# Side-chain preferences of a minibinder for an Aphanizomenonaceae calcium-binding protein

Target, a calcium-binding protein from Aphanizomenonaceae: MADSQGLGTITNDDTTTNAPLTLTGDANNNILVGGSANDTLIGLGGKDTLTGGLGADKFRFNSSFDGMDTITDFSRTQGDKIELFGTGFNSLVWTDGVSNTLASTVFSMGASANSWTNSIIYNNSSGIVYFDPDALGSGSQIALAQLSPGLNLTNQDFIVSW

Starting minibinder, 90 residues: DKKFAAFLDEMIDIFDEIEEKYGVGDKKLIKYMRKSMNFLYVARAFRNNLEIQKEKLKELKELYESVKGYPDAKEAIKYAIEFLEEEISQ

In silico complex, binder last:
């Protein structure tokens, strides 16, 4: 019988192809492992472990309730992106209006928001990405993803979809 | 498109000034300002899609009617409505 509360593992195990795949979890804690292609990993609910592998991967969060996930190998140099589905964040995230890149005003690196526009926070010391629905310090922040500390993320590491 | 980008920059400046007047951390004011900017940036991103433009205009108008206790923010949203109405009519 399937373990309804167990850990689901979904792997792109074809290391010899460049075919991009979309790996989609469920509400349980999932382990998603990409390969060498440009994969999209969608943990959905639960506390997921997401490994993109090689390639420019997308780690998609459909709502602020999809975390906290662990992204084990986020790589800026490989072009990895955190993708935010805007309606799942109360329409409090936006792009620069010409591309899908998160607007620089929406992003802040630090422990908490520095401005009313900062809805997405990366704490470089802890490696945690937060969604802040009200810009009222760290108390209202929702932990979305655990990454490596010290990645020095910017708004350019995030994309918004609708 | 440069006109729209300049308008968005102007709106950020207007809202910064309003936040300074009401004090940093006003939870309800911040939500009004963030929603306004989201609708405007989406409208810019989809400037070639009349259906989305009209949808965002409708959402701005609904937001405008819901604002209570922040007359400066309500006026700023009205200014944004007028801008988007003009953009749609062109």
């Amino acid at each position: 019988m399937a373990d309804s509360q167990g850990l689901g593992t979904i792997t792109n195990d074809d290391t010899t192809t460049n075919a991009p795949l979309t790996l989609t979890g469920d509400a349980n804690n999932n382990i998603l492992v990409g390969g060498s292609a440009n994969d999209t990993l969608i943990g959905l609910g639960g506390k997921d472990t997401l490994t993109g592998g090689l390639g420019a991967d997308k780690f998609r969060f459909n709502s602020s309730f999809d975390g906290m996930d662990t992204i084990t190998d986020f790589s800026r140099t490989q072009g990895d992106k955190i993708e935010l589905f805007g309606t799942g964040f109360n329409s409090l995230v936006w792009t620069d209006g010409v591309s899908n890149t998160l607007a620089s005003t929406v992003f802040s690196m630090g422990a908490s928001a520095n401005s009313w526009t900062n809805s997405i926070i990366y704490n470089n010391s802890s490696g945690i990405v937060y969604f802040d629905p009200d810009a009222l310090g760290s108390g209202s922040q929702i932990a979305l993803a655990q990454l490596s500390p010290g990645l020095n993320l910017t708004n350019q590491d995030f994309i918004v979809s609708w | 498109d440069k006109k729209f980008a300049a308008f968005l920059d102007e709106m950020i400046d207007i809202f910064d000034e309003i936040e300074e007047k009401y004090g940093v951390g006003d939870k309800k004011l911040i939500k009004y300002m963030r929603k306004s900017m989201n609708f405007l940036y989406v409208a810019r991103a989809f400037r070639n899609n009349l259906e989305i433009q009209k949808e965002k205009l409708k959402e701005l108008k609904e937001l405008y009617e819901s604002v209570k206790g922040y007359p400066d923010a309500k006026e700023a949203i009205k200014y944004a409505i007028e801008f988007l109405e003009e953009e749609i009519s062109q």

The target site consisted mostly of loops. These presented the tryptophans W94, W116 and W162, along with backbone groups available for hydrogen bonding around S91 and D132. The binder met them with its first two helices and the following loop. Every structure here was computed, and every binding outcome was inferred from such models without measurement.

Each variant was made from, and compared with, the best design so far, called the incumbent. All swaps were in the binder.

## Helix contacts with the target's tryptophans

The first variant combined Y to M at position 41 with V to F at position 42, both in helix 2. Y41 had rested against target W94 and D96, and V42 against W162. In silico, affinity improved greatly over the start, and this variant became the incumbent. The pose shifted: M41 kept W94, F42 met target T87 and S91, and binder I12 reached W94, while binder K27 lost its salt bridge to target D134. The new seating may have suited the loops better, though neither swap was tested alone.

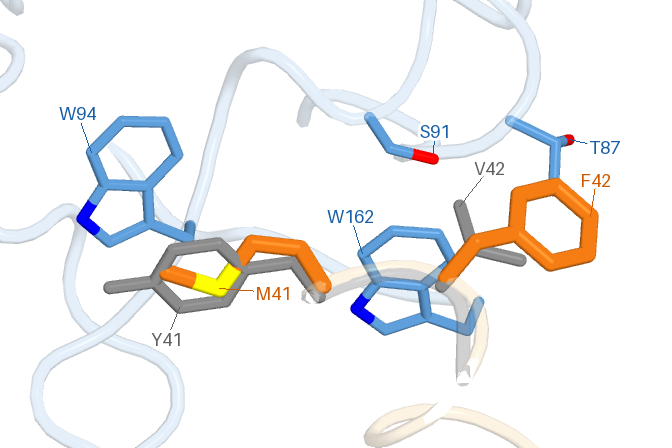
Y to M at position 41 and V to F at position 42 near target T87, S91, W94 and W162, with the old binder overlaid on the new pose (old side chains gray, new orange, target blue). Dashes in these pictures mark polar contacts in a single prediction; the text counts only contacts that most of the models share.

In helix 1, I to V at position 12 accompanied D to E at position 16. I12 had touched target W94, and D16 had hydrogen-bonded to W116. The resulting binder was predicted to engage far less tightly than the incumbent. V12 only grazed W116, and E16 lay against it without the hydrogen bond, suggesting that side-chain length mattered at one or both positions.

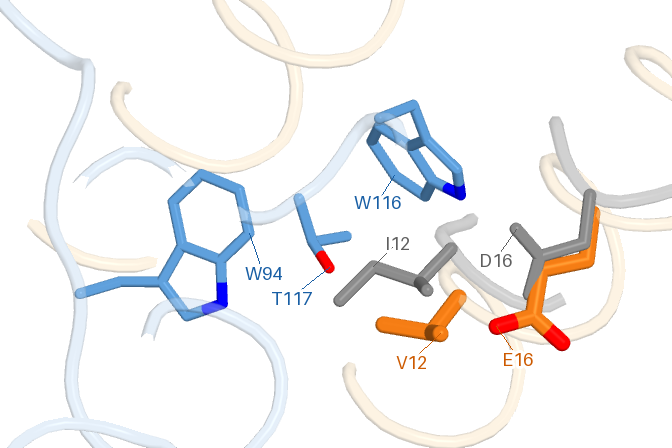
I to V at position 12 and D to E at position 16, with target W94, W116 and T117.

## The arginines of helix 2

R to E at position 34 replaced a residue that contacted target L92, W116, D134 and A135, and hydrogen-bonded to S119 and the backbones of W116, D132 and P133. The computed verdict was severe impairment, and the binder could not be placed reliably. Glutamate cannot donate those hydrogen bonds, and its charge probably sat poorly near the target's aspartates.

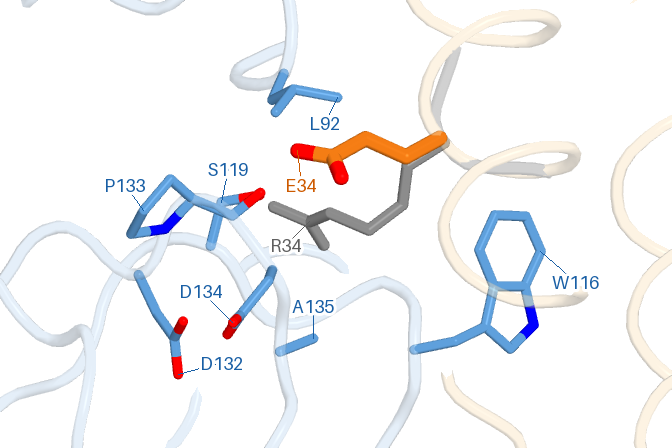
R to E at position 34, overlaid on the earlier pose, with target W116, S119, D132, P133 and D134.

R to Y at position 44 changed a residue hydrogen-bonded to the backbone of target G97. Predicted affinity was about on par with the incumbent, which was retained. Y44 made no lasting contact, so the bond appeared dispensable in this setting.

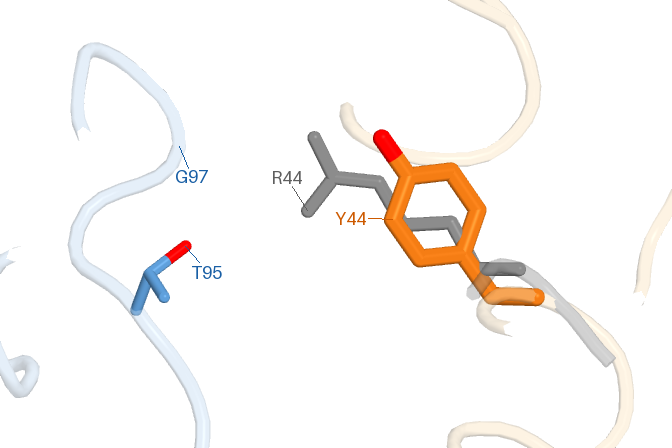
R to Y at position 44, with target T95 and G97.

The next variant paired F to Q at position 15 with R to A at position 44. F15 had leaned on target W116, while R44 bonded to G97. This binder was expected to hold the target far less tightly, and no dependable pose emerged. Lost aromatic packing was a plausible cause, given the earlier tolerance at position 44, but the swaps were not separated.

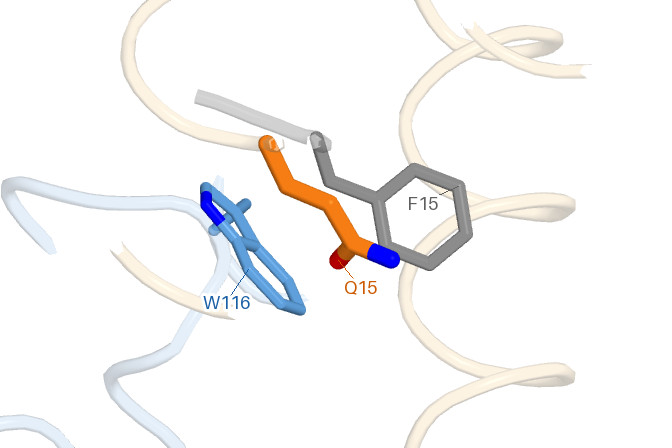
F to Q at position 15, beside target W116.

## The flanks of the interface

Four swaps came together: F to I at position 15, K to R at position 27, N to S at position 38 and F to Q at position 46. The old residues had contacted target W116, L136, the N90 backbone and T87, respectively. The modelled result was a large impairment. The first three positions kept their partners, but Q46 had no stable contact; elsewhere, binder E19 gained W116 and R44 lost its G97 bond. Reduced hydrophobic coverage may have contributed.

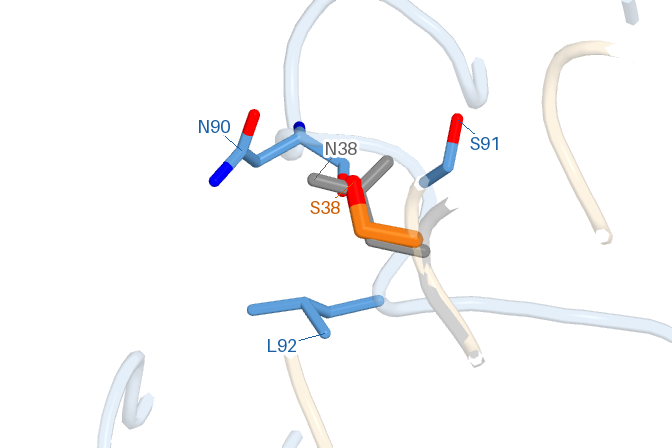
N to S at position 38, with target N90, S91 and L92.

F to V at position 42 restored the starting residue where phenylalanine had covered target T87 and S91. Computed affinity declined relative to the incumbent. V42 merely brushed S91, so in this pose valine was probably too short to replace the ring.

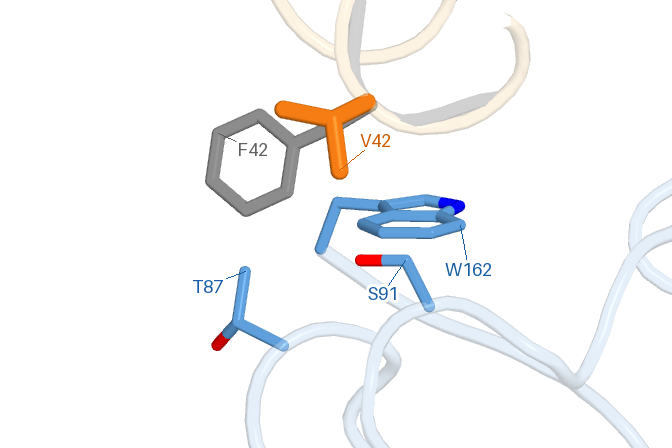
F to V at position 42, with target T87, S91 and W162.

Another variant carried D to W at position 16, M to F at position 33, M to W at position 41 and F to M at position 46. D16 and M33 had met target W116, M41 had met W94, and F46 had met T87. The binder was predicted to engage much less tightly, and its placement was uncertain. Three larger aromatic side chains may have crowded the target's tryptophans.

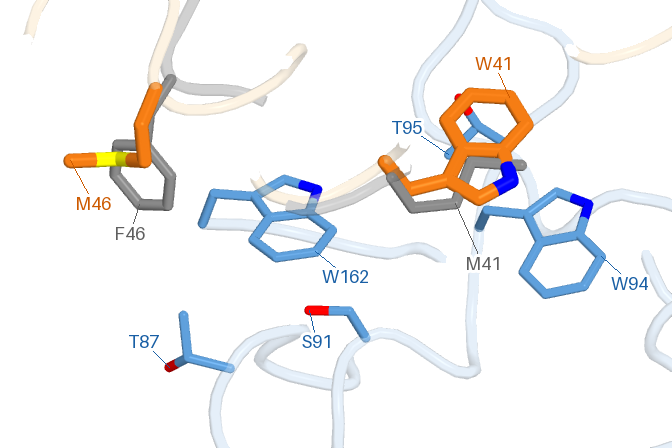
M to W at position 41 and F to M at position 46, overlaid on the earlier pose, with target T87, W94 and W162.

D to L at position 1 altered the binder's N-terminal residue, which had scarcely reached target G97. The predicted verdict was impairment. L1 found no consistent partner, and binder R44 lost its bond to G97. Since losing that bond had been tolerated before, the contacts did not explain the decline.

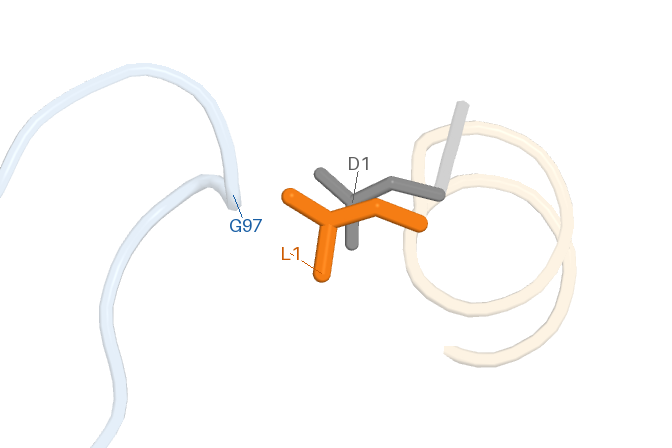
D to L at position 1, near target G97.

## Helix 2 and its neighbours across the target loops

The next variant combined N to S at position 38, F to V at position 42, R to Y at position 44 and A to P at position 45. N38 and R44 had bonded to the target backbone at N90 and G97; F42 had touched T87 and S91, and A45 had touched W162. In silico, affinity improved, and all four swaps passed into the new incumbent.

S38 now lay against target S91, V42 and P45 met W162, and Y44 both touched G97 and bonded to its backbone. Binder A5 also reached G97, while F46 left T87. Valine at position 42 had been unfavorable alone and tyrosine at position 44 neutral, so their value probably depended on their neighbours. Proline may have stiffened the loop, but its effect was not isolated.

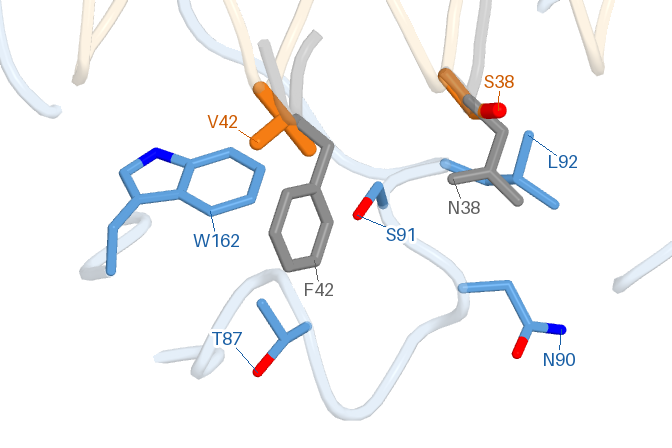
N to S at position 38 and F to V at position 42, with target T87, N90, S91 and W162.

That design then received A to S at position 5, I to Q at position 30, R to F at position 34 and F to I at position 46. A5 had touched target G97, I30 had touched W116 and L136, and F46 had touched W162, while R34 retained its hydrogen-bond network. Modelled engagement was far weaker, with no trustworthy pose. Phenylalanine could not supply arginine's hydrogen bonds, and glutamine made a hydrophobic contact polar; either may have contributed.

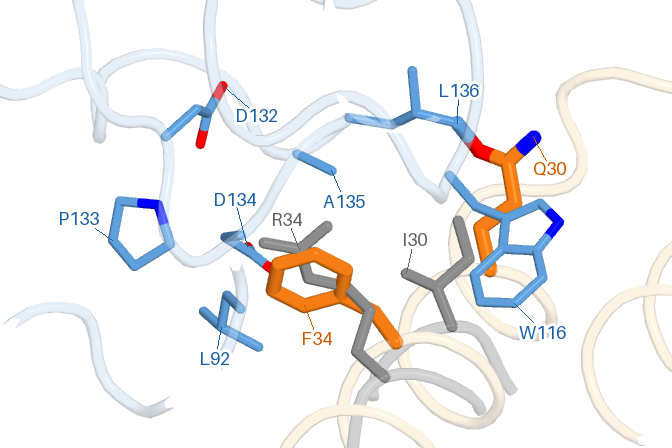
R to F at position 34 and I to Q at position 30, with target W116, D132, P133 and L136.

M to V at position 41 shortened a side chain resting on target W94. The computed verdict was improvement, and the variant became the incumbent. V41 touched both S91 and W94, while binder I12 gained target W116 and S38 gained L92. A compact, branched side chain probably let the helices settle closer to the loops.

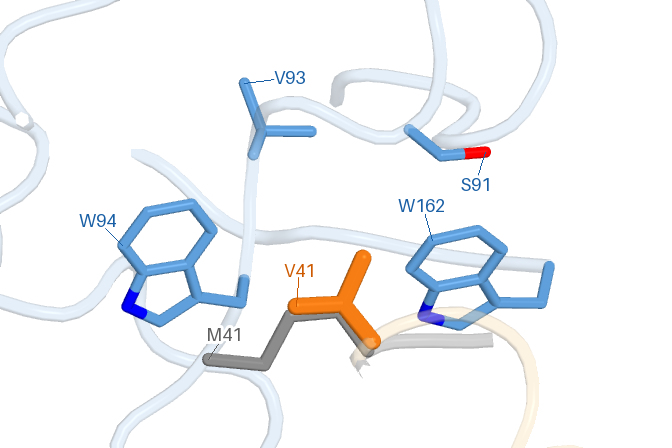
M to V at position 41, with target S91, V93, W94 and W162.

## The surfaces around target W116 and W94

I to T at position 12, F to Q at position 15, M to Y at position 33 and S to T at position 38 were introduced together. The first three residues had all contacted target W116, with I12 also reaching W94 and T117; S38 had adjoined S91 and L92. Predicted affinity fell sharply, and no reliable arrangement was found. Added polarity around W116 or added bulk at position 38 could have been responsible.

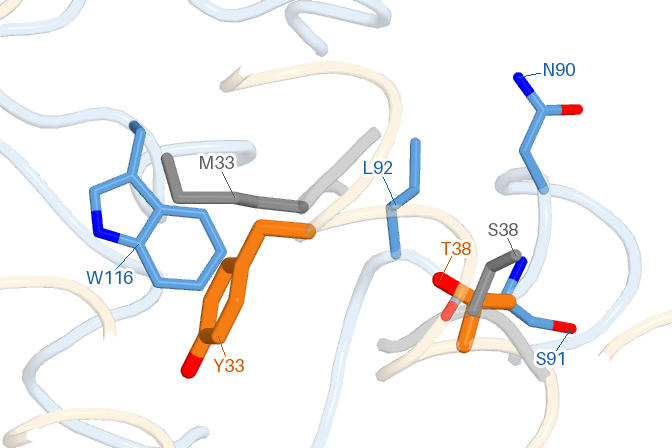
S to T at position 38 and M to Y at position 33, overlaid on the earlier pose, with target S91, L92 and W116.

R to K at position 34 kept the positive charge of the residue bonded to target S119 and the W116, D132 and P133 backbones. The binder bearing lysine was predicted to engage far less tightly. K34 occupied much the same pocket but kept only the hydrogen bond to W116, and the recently gained contacts of binder I12 and S38 disappeared. Charge alone therefore seemed insufficient. Arginine's flat guanidinium group can donate hydrogen bonds across a wider span than lysine's single amine, which likely suited this pocket.

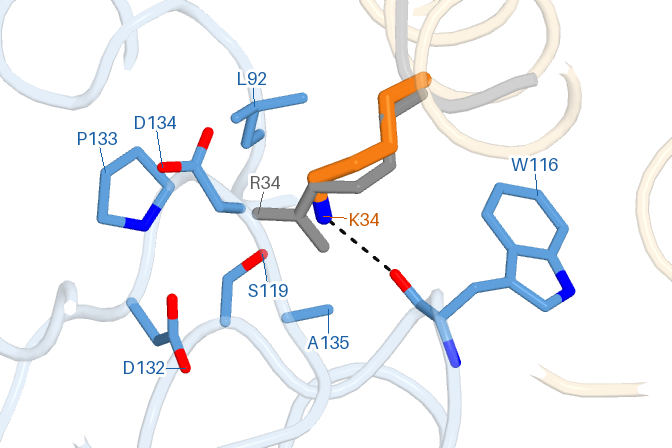
R to K at position 34, with target W116, S119, D132, P133 and D134.

Another variant joined E to L at position 19, K to E at position 28, V to Y at position 41 and P to A at position 45. E19 had skimmed target W116, K28 had lacked a regular partner, V41 had met S91 and W94, and P45 had met W162. The modelled verdict was severe impairment. L19 settled against W116, A45 kept W162, and E28 remained unengaged. Y41 retained only W94, while binder I12 lost W94 and S38 lost L92. Tyrosine may have propped the helices away, although the other swaps could also have mattered.

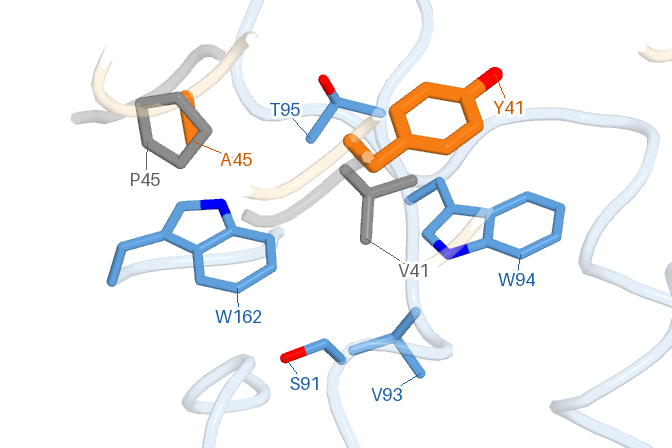
V to Y at position 41 and P to A at position 45, with target S91, W94 and W162.

## The interface as a whole

The best design overall was the variant that introduced valine at position 41: DKKFAAFLDEMIDIFDEIEEKYGVGDKKLIKYMRKSMSFLVVAYPFRNNLEIQKEKLKELKELYESVKGYPDAKEAIKYAIEFLEEEISQ

It differed from the start by S38, V41, Y44 and P45, position 42 having returned to valine. Its interface was confidently modelled, and its predicted binding was far better than the start's.

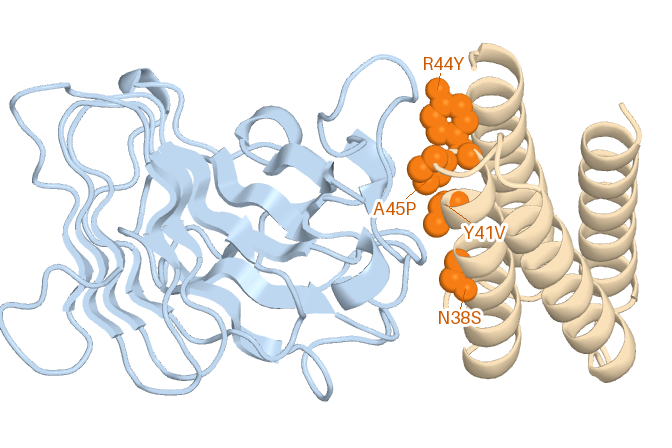
The whole final complex, with the target pale blue, the binder pale orange and side chains that differ from the start as orange spheres.

The predictions favored arginine at binder position 34, donating hydrogen bonds to target S119 and the nearby backbone. Around target W116 they favored a hydrophobic surface of I12, F15, I30 and M33, with D16 supplying a hydrogen bond, although these positions were changed only in combinations. Binder M37 bridged W94 and W116 and was never varied.

Further along helix 2, the models preferred compact valine at position 41, against target S91 and W94. They favored S38, V42, Y44 and P45 as a set, with the small serine beside target S91 and L92, and nonpolar V42, P45 and F46 against W162. They argued against glutamate or even lysine at position 34 and against leucine at position 1. More tentatively, they also disfavored large aromatics at position 41 and polar replacements in the hydrophobic surface facing W116.